# Nanobody mutations against a MerR-family regulator

The target is a MerR-family HTH transcriptional regulator from Entomoplasmatales, possibly a single domain of it.

Target sequence: MKKLYLKDISKEIDLPEYVLRFYDKKGLIPFMNRDENNYRYIYYDKVSWLKTISCLKKAGMPLKEIKKYVDLALVGEQTFEERLKIILKQEKETLKQIEVLKEQLEFIQYKKEFYNKKSK

Starting nanobody, numbered sequentially along the chain: QVQLVESGGGLVQPGGSLRLSCAASGFTFSEYFMTWVRQAPGKGPEWIAVILDNGYTVRTDSTKGRFTISRDNAKNTLYLQMTSLKPEDTALYYCAKGKIFNFNITIDYRGPGTQVTVSS

Backbone model:
């Protein structure tokens, strides 16, 4: 199976090498290997794992929760319900952020209308 | 052709120890995650532990501290060291070859298993 070193992984999933090292340091890549020269690599079939971690991070999931999700995924399908609970919690947090932004937008729109009325 | 053959099971008294072995052939053992699963009569399969290609392990809480998964890539062999055995550990124990599919460890082949019976 093809080995991908950090440079190869970075190109494959479009993430900088330093981000990949950070993810590894935080335990998000439990299958990271080291060769005889201590260089990091993974086997190619593990690339999809890193793409998923990147998506969770972009969704705003805290690193602690991503690590919990990763540990559950290593068990397999038996943890689907637990992993769903983590995703539902993230959905709830994201909806709260949307509501905060809506309130901020309402205030901005009020100020815009106030100044438009005063412009004459 | 993928083959997994478990051995080391048997009858043991409560509090005893057993070491299960799983001889693997037909694939590059060092590149794959390996898993121990057990099935007691009248129950569904219960995941016990997984060991990644780099030696990282994850274990179930129910056997935490009593069972240790390990591998010897030079001998293409997976091990399960069991200590402090209890009657509820009575089950058919089998090893399985894992792979990552859809951010999940999927079993793509398993052995016939070895019986462990714990009774006085």
């Amino acid at each position: 199976m093809k080995k991908l070193y950090l440079k190869d992984i970075s190109k494959e999933i479009d993430l900088p090498e330093y981000v990949l090292r950070f993810y590894d340091k935080k335990g998000l890549i439990p299958f990271m290997n080291r060769d005889e020269n201590n260089y990091r690599y993974i086997y190619y079939d593990k690339v999809s794992w890193l793409k998923t971690i990147s998506c969770l991070k972009k969704a705003g999931m805290p690193l602690k929760e991503i690590k919990k999700y990763v540990d559950l995924a290593l068990v397999g399908e038996q943890t689907f319900e637990e992993r769903l609970k983590i995703i539902l919690k993230q959905e709830k947090e994201t909806l709260k952020q949307i509501e905060v932004l809506k309130e901020q937008l309402e205030f901005i729109q009020y100020k815009k209308e106030f100044y438009n009325k005063k412009s004459k | 052709q993928v083959q997994l053959v478990e051995s080391g099971g048997g009858l043991v008294q409560p509090g005893g120890s057993l070491r299960l072995s799983c001889a693997a052939s037909g694939f590059t053992f060092s590149e794959y995650f390996m898993t121990w699963v057990r099935q007691a009569p009248g129950k569904g399969p219960e995941w016990i532990a997984v060991i990644l290609d780099n030696g990282y392990t994850v274990r179930t809480d129910s056997t935490k501290g009593r069972f240790t998964i390990s591998r010897d890539n030079a001998k293409n062999t997976l091990y399960l060291q069991m200590t402090s055995l209890k009657p509820e550990d009575t089950a058919l124990y089998y090893c399985a070859k894992g792979k990552i599919f859809n951010f999940n460890i999927t079993i793509d082949y398993r052995g016939p298993g070895t019986q462990v019976t714990v009774s006085s």

All structures and changes in binding described here are computed predictions, unconfirmed by measurement.

## D53T

Q: The binder's D53, in CDR2, hydrogen-bonds to target N33. What happens with threonine there?

A: The mutation is predicted to be deleterious, so the starting nanobody remains the template, the best design so far. No reliable pose emerges to explain why.

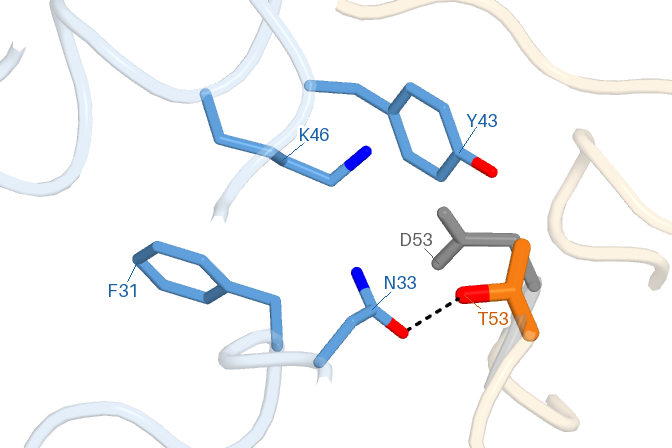
D53T near target N33, Y43 and K46, with the old side chain gray, the new one orange and target residues blue. The close-ups each come from a single predicted structure, whose polar contacts are dashed; a bond that most other predictions lack is treated as absent in the text.

## I105A

Q: In CDR3, the binder's I105 rests against target L74. How does the smaller alanine fare?

A: It ranks higher, and I105A enters the template. A105 touches target W49 as well as L74, while binder D53 gains target Y43 and binder F33 loses target K46. The loop may settle differently around the shorter side chain.

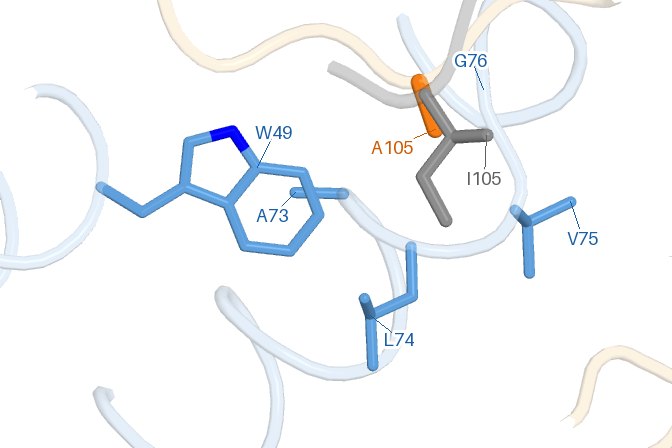
I105A beside target W49, A73 and L74.

## I100V + A105I

Q: In CDR3, I100 contacts target K46 and W49, and A105 contacts target W49 and L74. What if the first shrinks to valine and the second reverts to isoleucine?

A: The pair is predicted to be neutral, and the template stays. Both positions keep their partners, and V100 adds target D45, but binder E31 loses its contacts. Gains and losses may cancel.

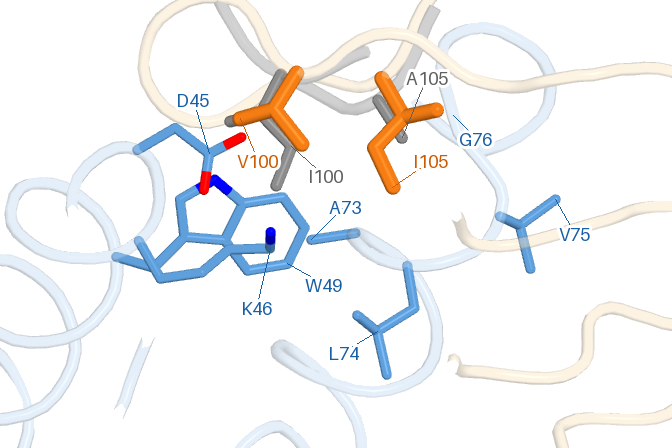
I100V + A105I among target D45, K46, W49 and L74.

## E31D + D53T

Q: E31 in CDR1 hydrogen-bonds to the backbone of target M1, D53 bonds to target N33, and both touch target Y43. How do aspartate and threonine compare?

A: This design scores far below the template. Neither new residue holds a lasting contact, and binder Y32 loses target M1. Aspartate may be too short to replace glutamate, though D53T is already unfavorable alone in the starting nanobody.

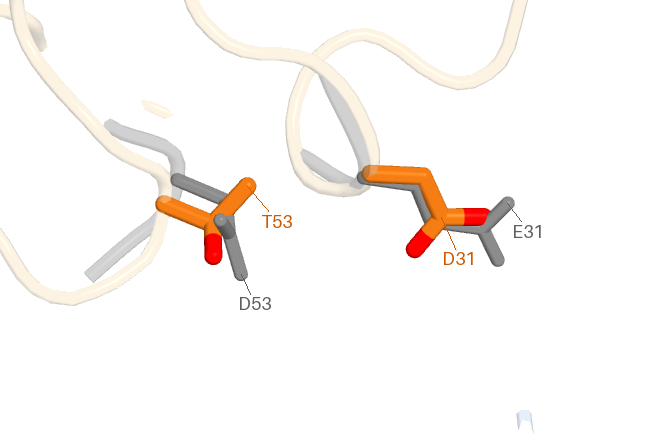
E31D + D53T, with the old binder laid onto the new pose and no target residue near enough to draw.

## Y56I + F103V

Q: Y56 in CDR2 touches target P30 and L74 and hydrogen-bonds to target D71, while F103 in CDR3 sits among target W49, T52, Y69 and A73. What if branched aliphatic side chains replace both rings?

A: The design is predicted to bind far more weakly. Its pose is uncertain, so the cause is too, but valine may be too small for the space F103 fills.

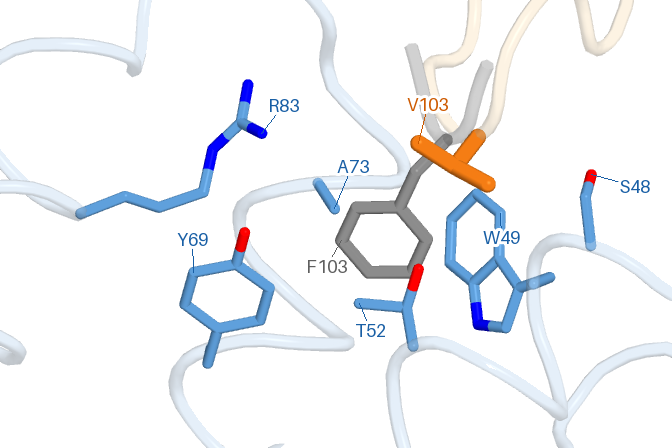
F103V with target W49, T52, Y69 and A73.

## L52A + I100F

Q: L52 in CDR2 lies against target P30, F31 and L74, and I100 against target K46 and W49. What follows from shrinking one and enlarging the other?

A: The design ranks lower. A52 makes no stable contact, although F100 adds target D45 and L74 and binder D53 forms a salt bridge with target K46. Lost leucine packing, an awkward fit of the ring, or both could outweigh these additions.

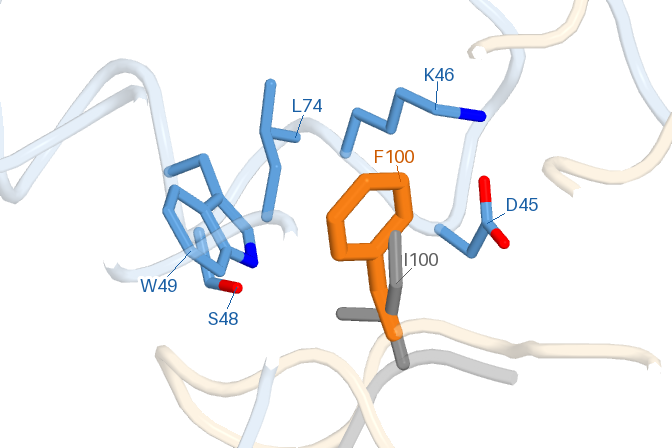
I100F near target D45, K46, W49 and L74.

## V50L + F103L

Q: V50 in CDR2 touches target L74, and F103 contacts target W49, T52, Y69 and A73. How does leucine do at both positions?

A: The predicted effect is strongly deleterious. L50 adds target V75, but L103 retains only target W49, and CDR1 contacts fall away. Leucine probably cannot cover the same surface as a flat ring, though neither mutation is tested alone.

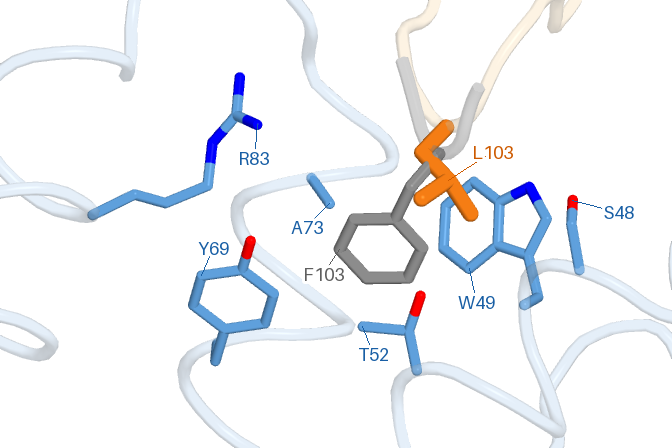
F103L with target W49, T52, Y69 and A73.

## Y56K + A105I

Q: Y56 meets target P30, D71 and L74, and A105 meets target W49 and L74. What do lysine and isoleucine change?

A: The design ranks about level with the template, which is kept. K56 only grazes target P30 and I105 holds target L74, while binder E31 and F33 gain contacts with target K46. These may compensate for the missing tyrosine.

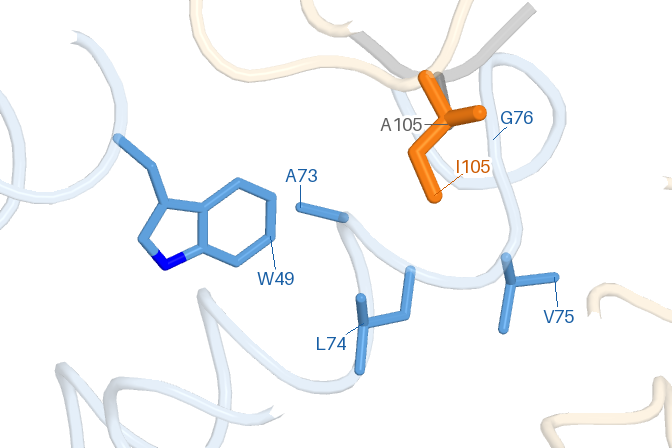
A105I beside target W49, L74 and V75.

## L52M + N104I

Q: L52 contacts target P30, F31 and L74, while N104 in CDR3 touches target F80 and hydrogen-bonds to target R83. What comes of methionine and isoleucine?

A: Binding is predicted to be much weaker. M52 keeps leucine's partners, whereas I104 has no consistent contact and CDR1 loosens. Isoleucine's side chain cannot hydrogen-bond, making position 104 the likelier cause.

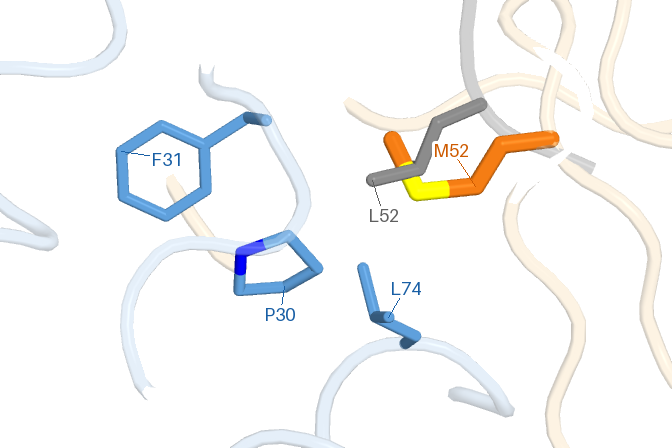
L52M against target P30, F31 and L74.

## L52N + Y56L

Q: L52 and Y56 share target P30 and L74, and also reach target F31 and D71, respectively. What if they become asparagine and leucine?

A: The design ranks far lower, with no dependable pose to inspect. A small polar amide plausibly suits this hydrophobic patch poorly, and leucine cannot replace tyrosine's hydrogen bond, but their effects cannot be separated.

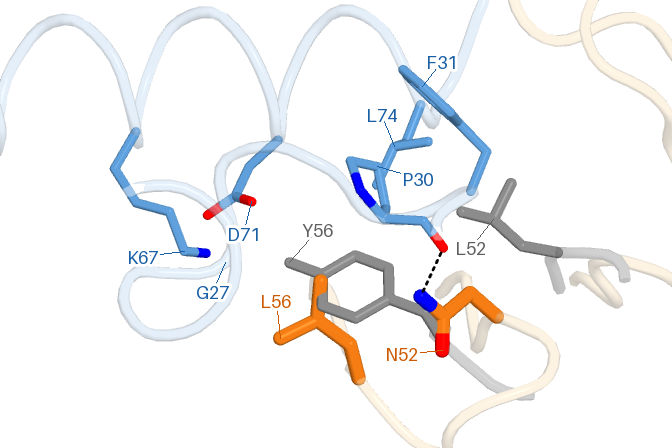
L52N + Y56L near target P30, F31, D71 and L74.

## L52A + D53T

Q: L52 covers target P30, F31 and L74, and its neighbor D53 contacts target N33 and Y43. How do alanine and threonine fare together?

A: They score below the template. A52 keeps only target P30, while T53 hydrogen-bonds to target N33 and the P30 backbone. These bonds apparently do not make up for reduced packing and for hydrogen bonds lost by binder E31 and W47.

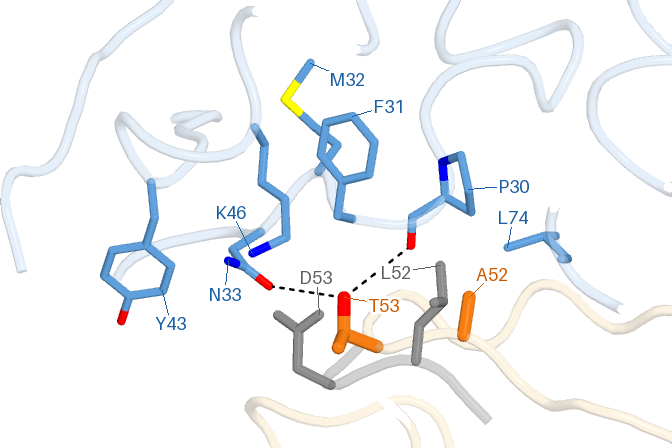
L52A + D53T with target P30, F31, N33 and L74.

## L52Y

Q: What if tyrosine takes the place of the binder's L52 against target P30, F31 and L74?

A: The mutation is predicted to be neutral and is not carried forward. Y52 lies against target K46, W49 and L74 and hydrogen-bonds to the L74 backbone, while binder D53 forms a salt bridge with target K46. The ring seems to trade one set of contacts for a comparable one.

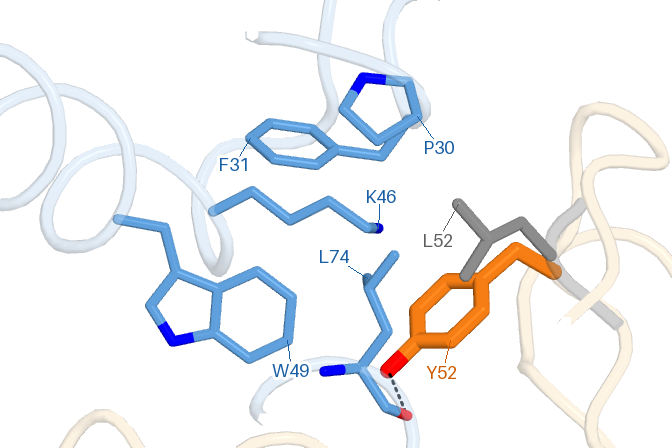
L52Y among target P30, F31, K46, W49 and L74.

## N54L + A105S

Q: N54 in CDR2 hydrogen-bonds to the backbone of target P30 and M32, and A105 touches target W49 and L74. What happens when the first turns nonpolar and the second polar?

A: The result ranks far below the template. No trustworthy pose is found, but leucine cannot make the amide's hydrogen bonds, and serine may be ill suited to hydrophobic neighbors.

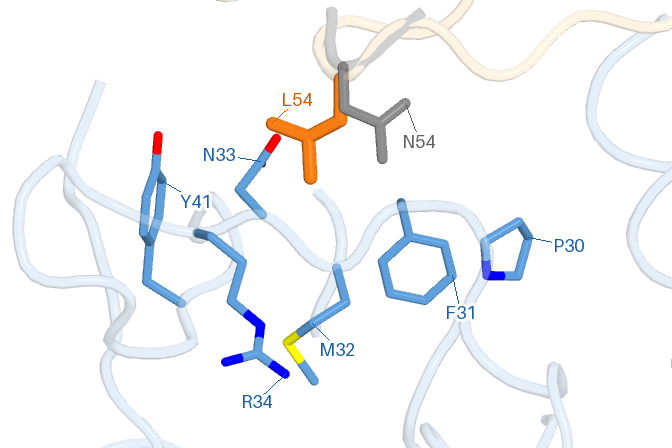
N54L near target P30, M32 and N33, with the variant laid onto the earlier design's pose.

## Y32F

Q: Y32 in CDR1 leans on target M1. What does removing its hydroxyl do?

A: Predicted binding is about unchanged, and the template keeps tyrosine. F32 still touches target M1, suggesting that the ring is enough for this contact.

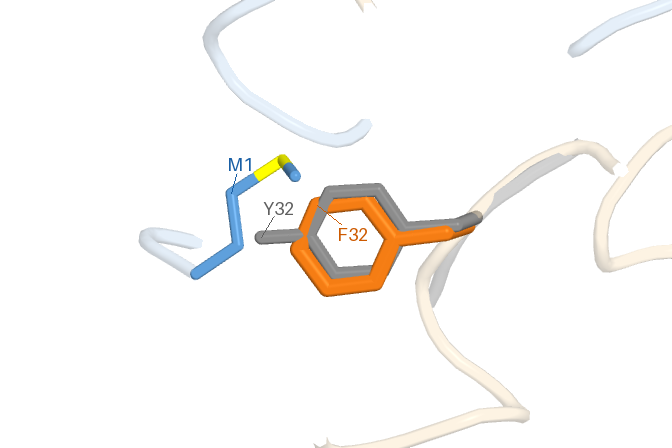
Y32F beside target M1.

## N104K + A105I

Q: N104 touches target F80 and hydrogen-bonds to target R83, while A105 meets target W49 and L74. How do lysine and isoleucine perform?

A: The pair is predicted to be strongly deleterious. I105 keeps both partners, but K104 finds no stable contact and CDR1 loses contacts too. A long, positive side chain is probably a poor match for the target's arginine.

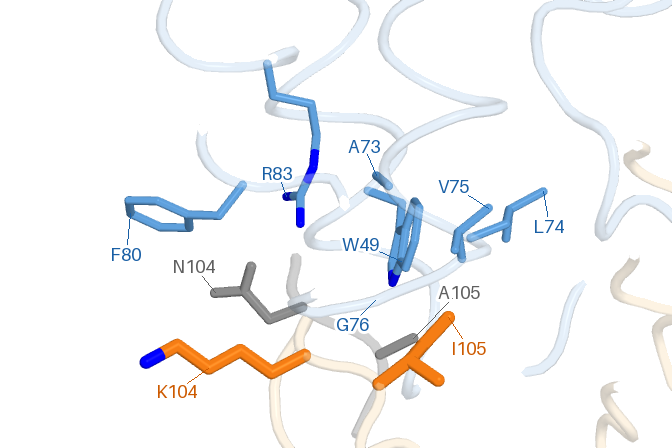
N104K + A105I near target W49, L74, F80 and R83.

## I100Y

Q: The binder's I100 sits against target K46 and W49. What is the effect of tyrosine here?

A: The design is predicted to bind more weakly. Y100 makes no persistent contact, and binder E31 and Y32 lose contacts at target M1 and Y43. An aromatic ring may be hard to accommodate here, which would also fit L52A + I100F.

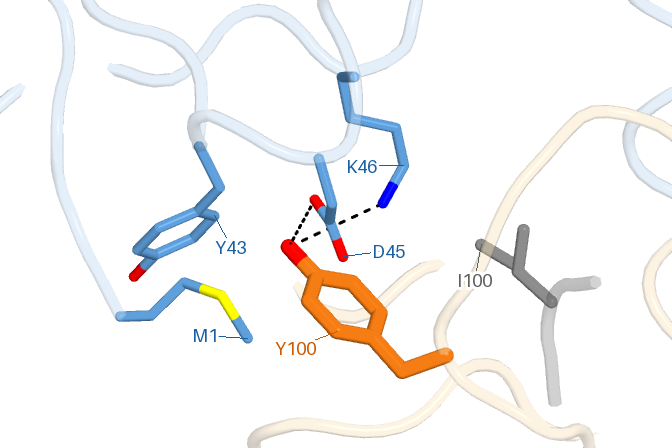
I100Y with target M1, Y43, D45 and K46, the old binder laid onto the new pose.

## N104T + A105F

Q: N104 contacts target F80 and R83, and A105 contacts target W49 and L74. What if they become threonine and phenylalanine?

A: The design scores above the template and replaces it. T104 keeps target F80 and the hydrogen bond to R83, and adds target G76 and E77. F105 rests on target L74, and its backbone hydrogen-bonds to that of target A73. Together the mutations may seat CDR3 more snugly, though neither can be credited alone.

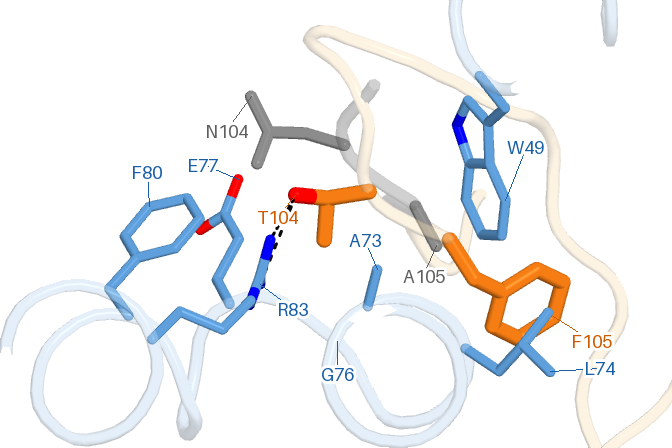
N104T + A105F among target A73, L74, G76, E77, F80 and R83.

## D53N + I100V

Q: In this template, D53 hydrogen-bonds to target N33, and I100 touches target K46 and W49. How do an uncharged amide and a smaller branched residue compare?

A: The design is predicted to bind more tightly and becomes the template. N53 preserves the bond to target N33, and V100 adds target D45. Removing the charge, improving the fit at position 100, or both may help.

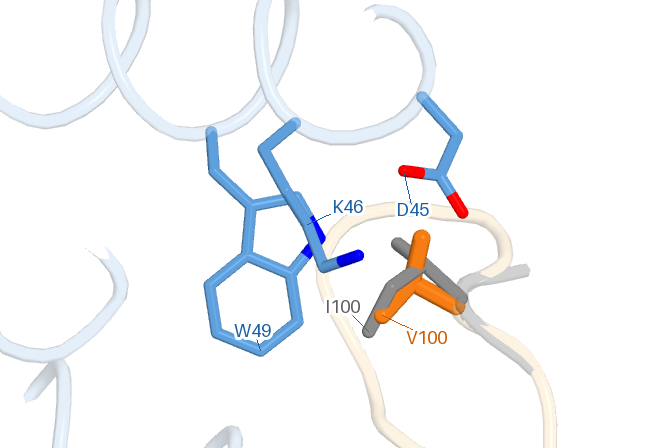
I100V against target D45, K46 and W49.

## Y32F + F103N

Q: Y32 touches target M1, while F103 sits among target W49, T52, Y69 and A73 and bonds through its backbone to target R83. What do phenylalanine at 32 and asparagine at 103 bring?

A: The design ranks far lower. F32 loses its hold on the target, and N103 touches only target W49. Since Y32F alone is neutral in an earlier template, losing the ring at 103 is the likelier cause.

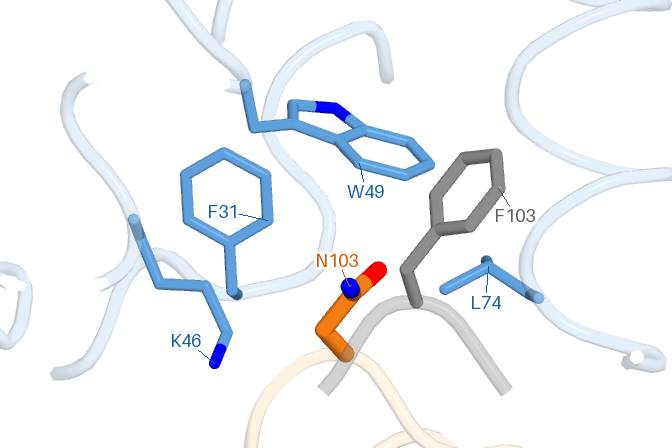
F103N with target F31, K46, W49 and L74, the old binder laid onto the new pose.

## The final design and what the target favors

The best design overall is D53N + I100V + N104T + I105F relative to the starting nanobody. It ranks far higher than the start, and its interface is confidently predicted.

Final sequence: QVQLVESGGGLVQPGGSLRLSCAASGFTFSEYFMTWVRQAPGKGPEWIAVILNNGYTVRTDSTKGRFTISRDNAKNTLYLQMTSLKPEDTALYYCAKGKVFNFTFTIDYRGPGTQVTVSS

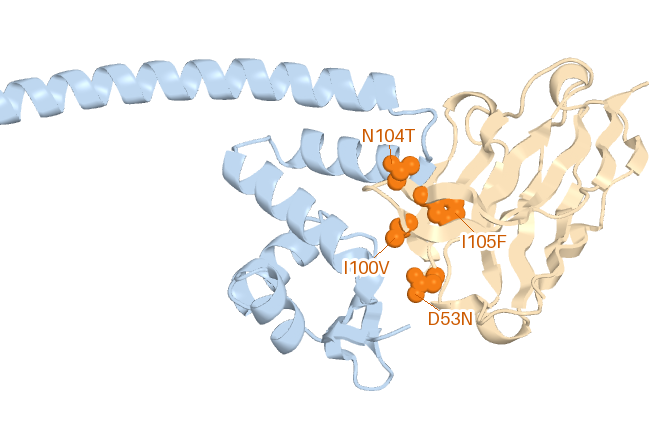
The final complex, with the target pale blue, the binder pale orange and side chains that differ from the start as orange spheres.

In CDR3, the predictions favor phenylalanine at 103, set among target W49, T52, Y69 and A73. Every design replacing it falls far, although each carries a second mutation. They also favor a compact, uncharged residue at 104 that can hydrogen-bond to target R83, and a modest aliphatic residue at 100 against target K46 and W49. Binder position 105 accepts nonpolar side chains of different sizes beside target L74, with phenylalanine doing best when paired with T104.

In CDR2, the predictions favor a sizeable, largely hydrophobic residue at 52 near target L74, asparagine or aspartate at 53 for target N33, and asparagine at 54 for the backbone of target P30 and M32. In CDR1, they support keeping E31 and an aromatic ring at 32 beside target M1.

The predictions argue against threonine at 53 and aromatic rings at 100. On the less direct evidence of paired mutations, they also disfavor alanine or asparagine at 52, leucine at 54, isoleucine or lysine at 104, and smaller side chains at 103.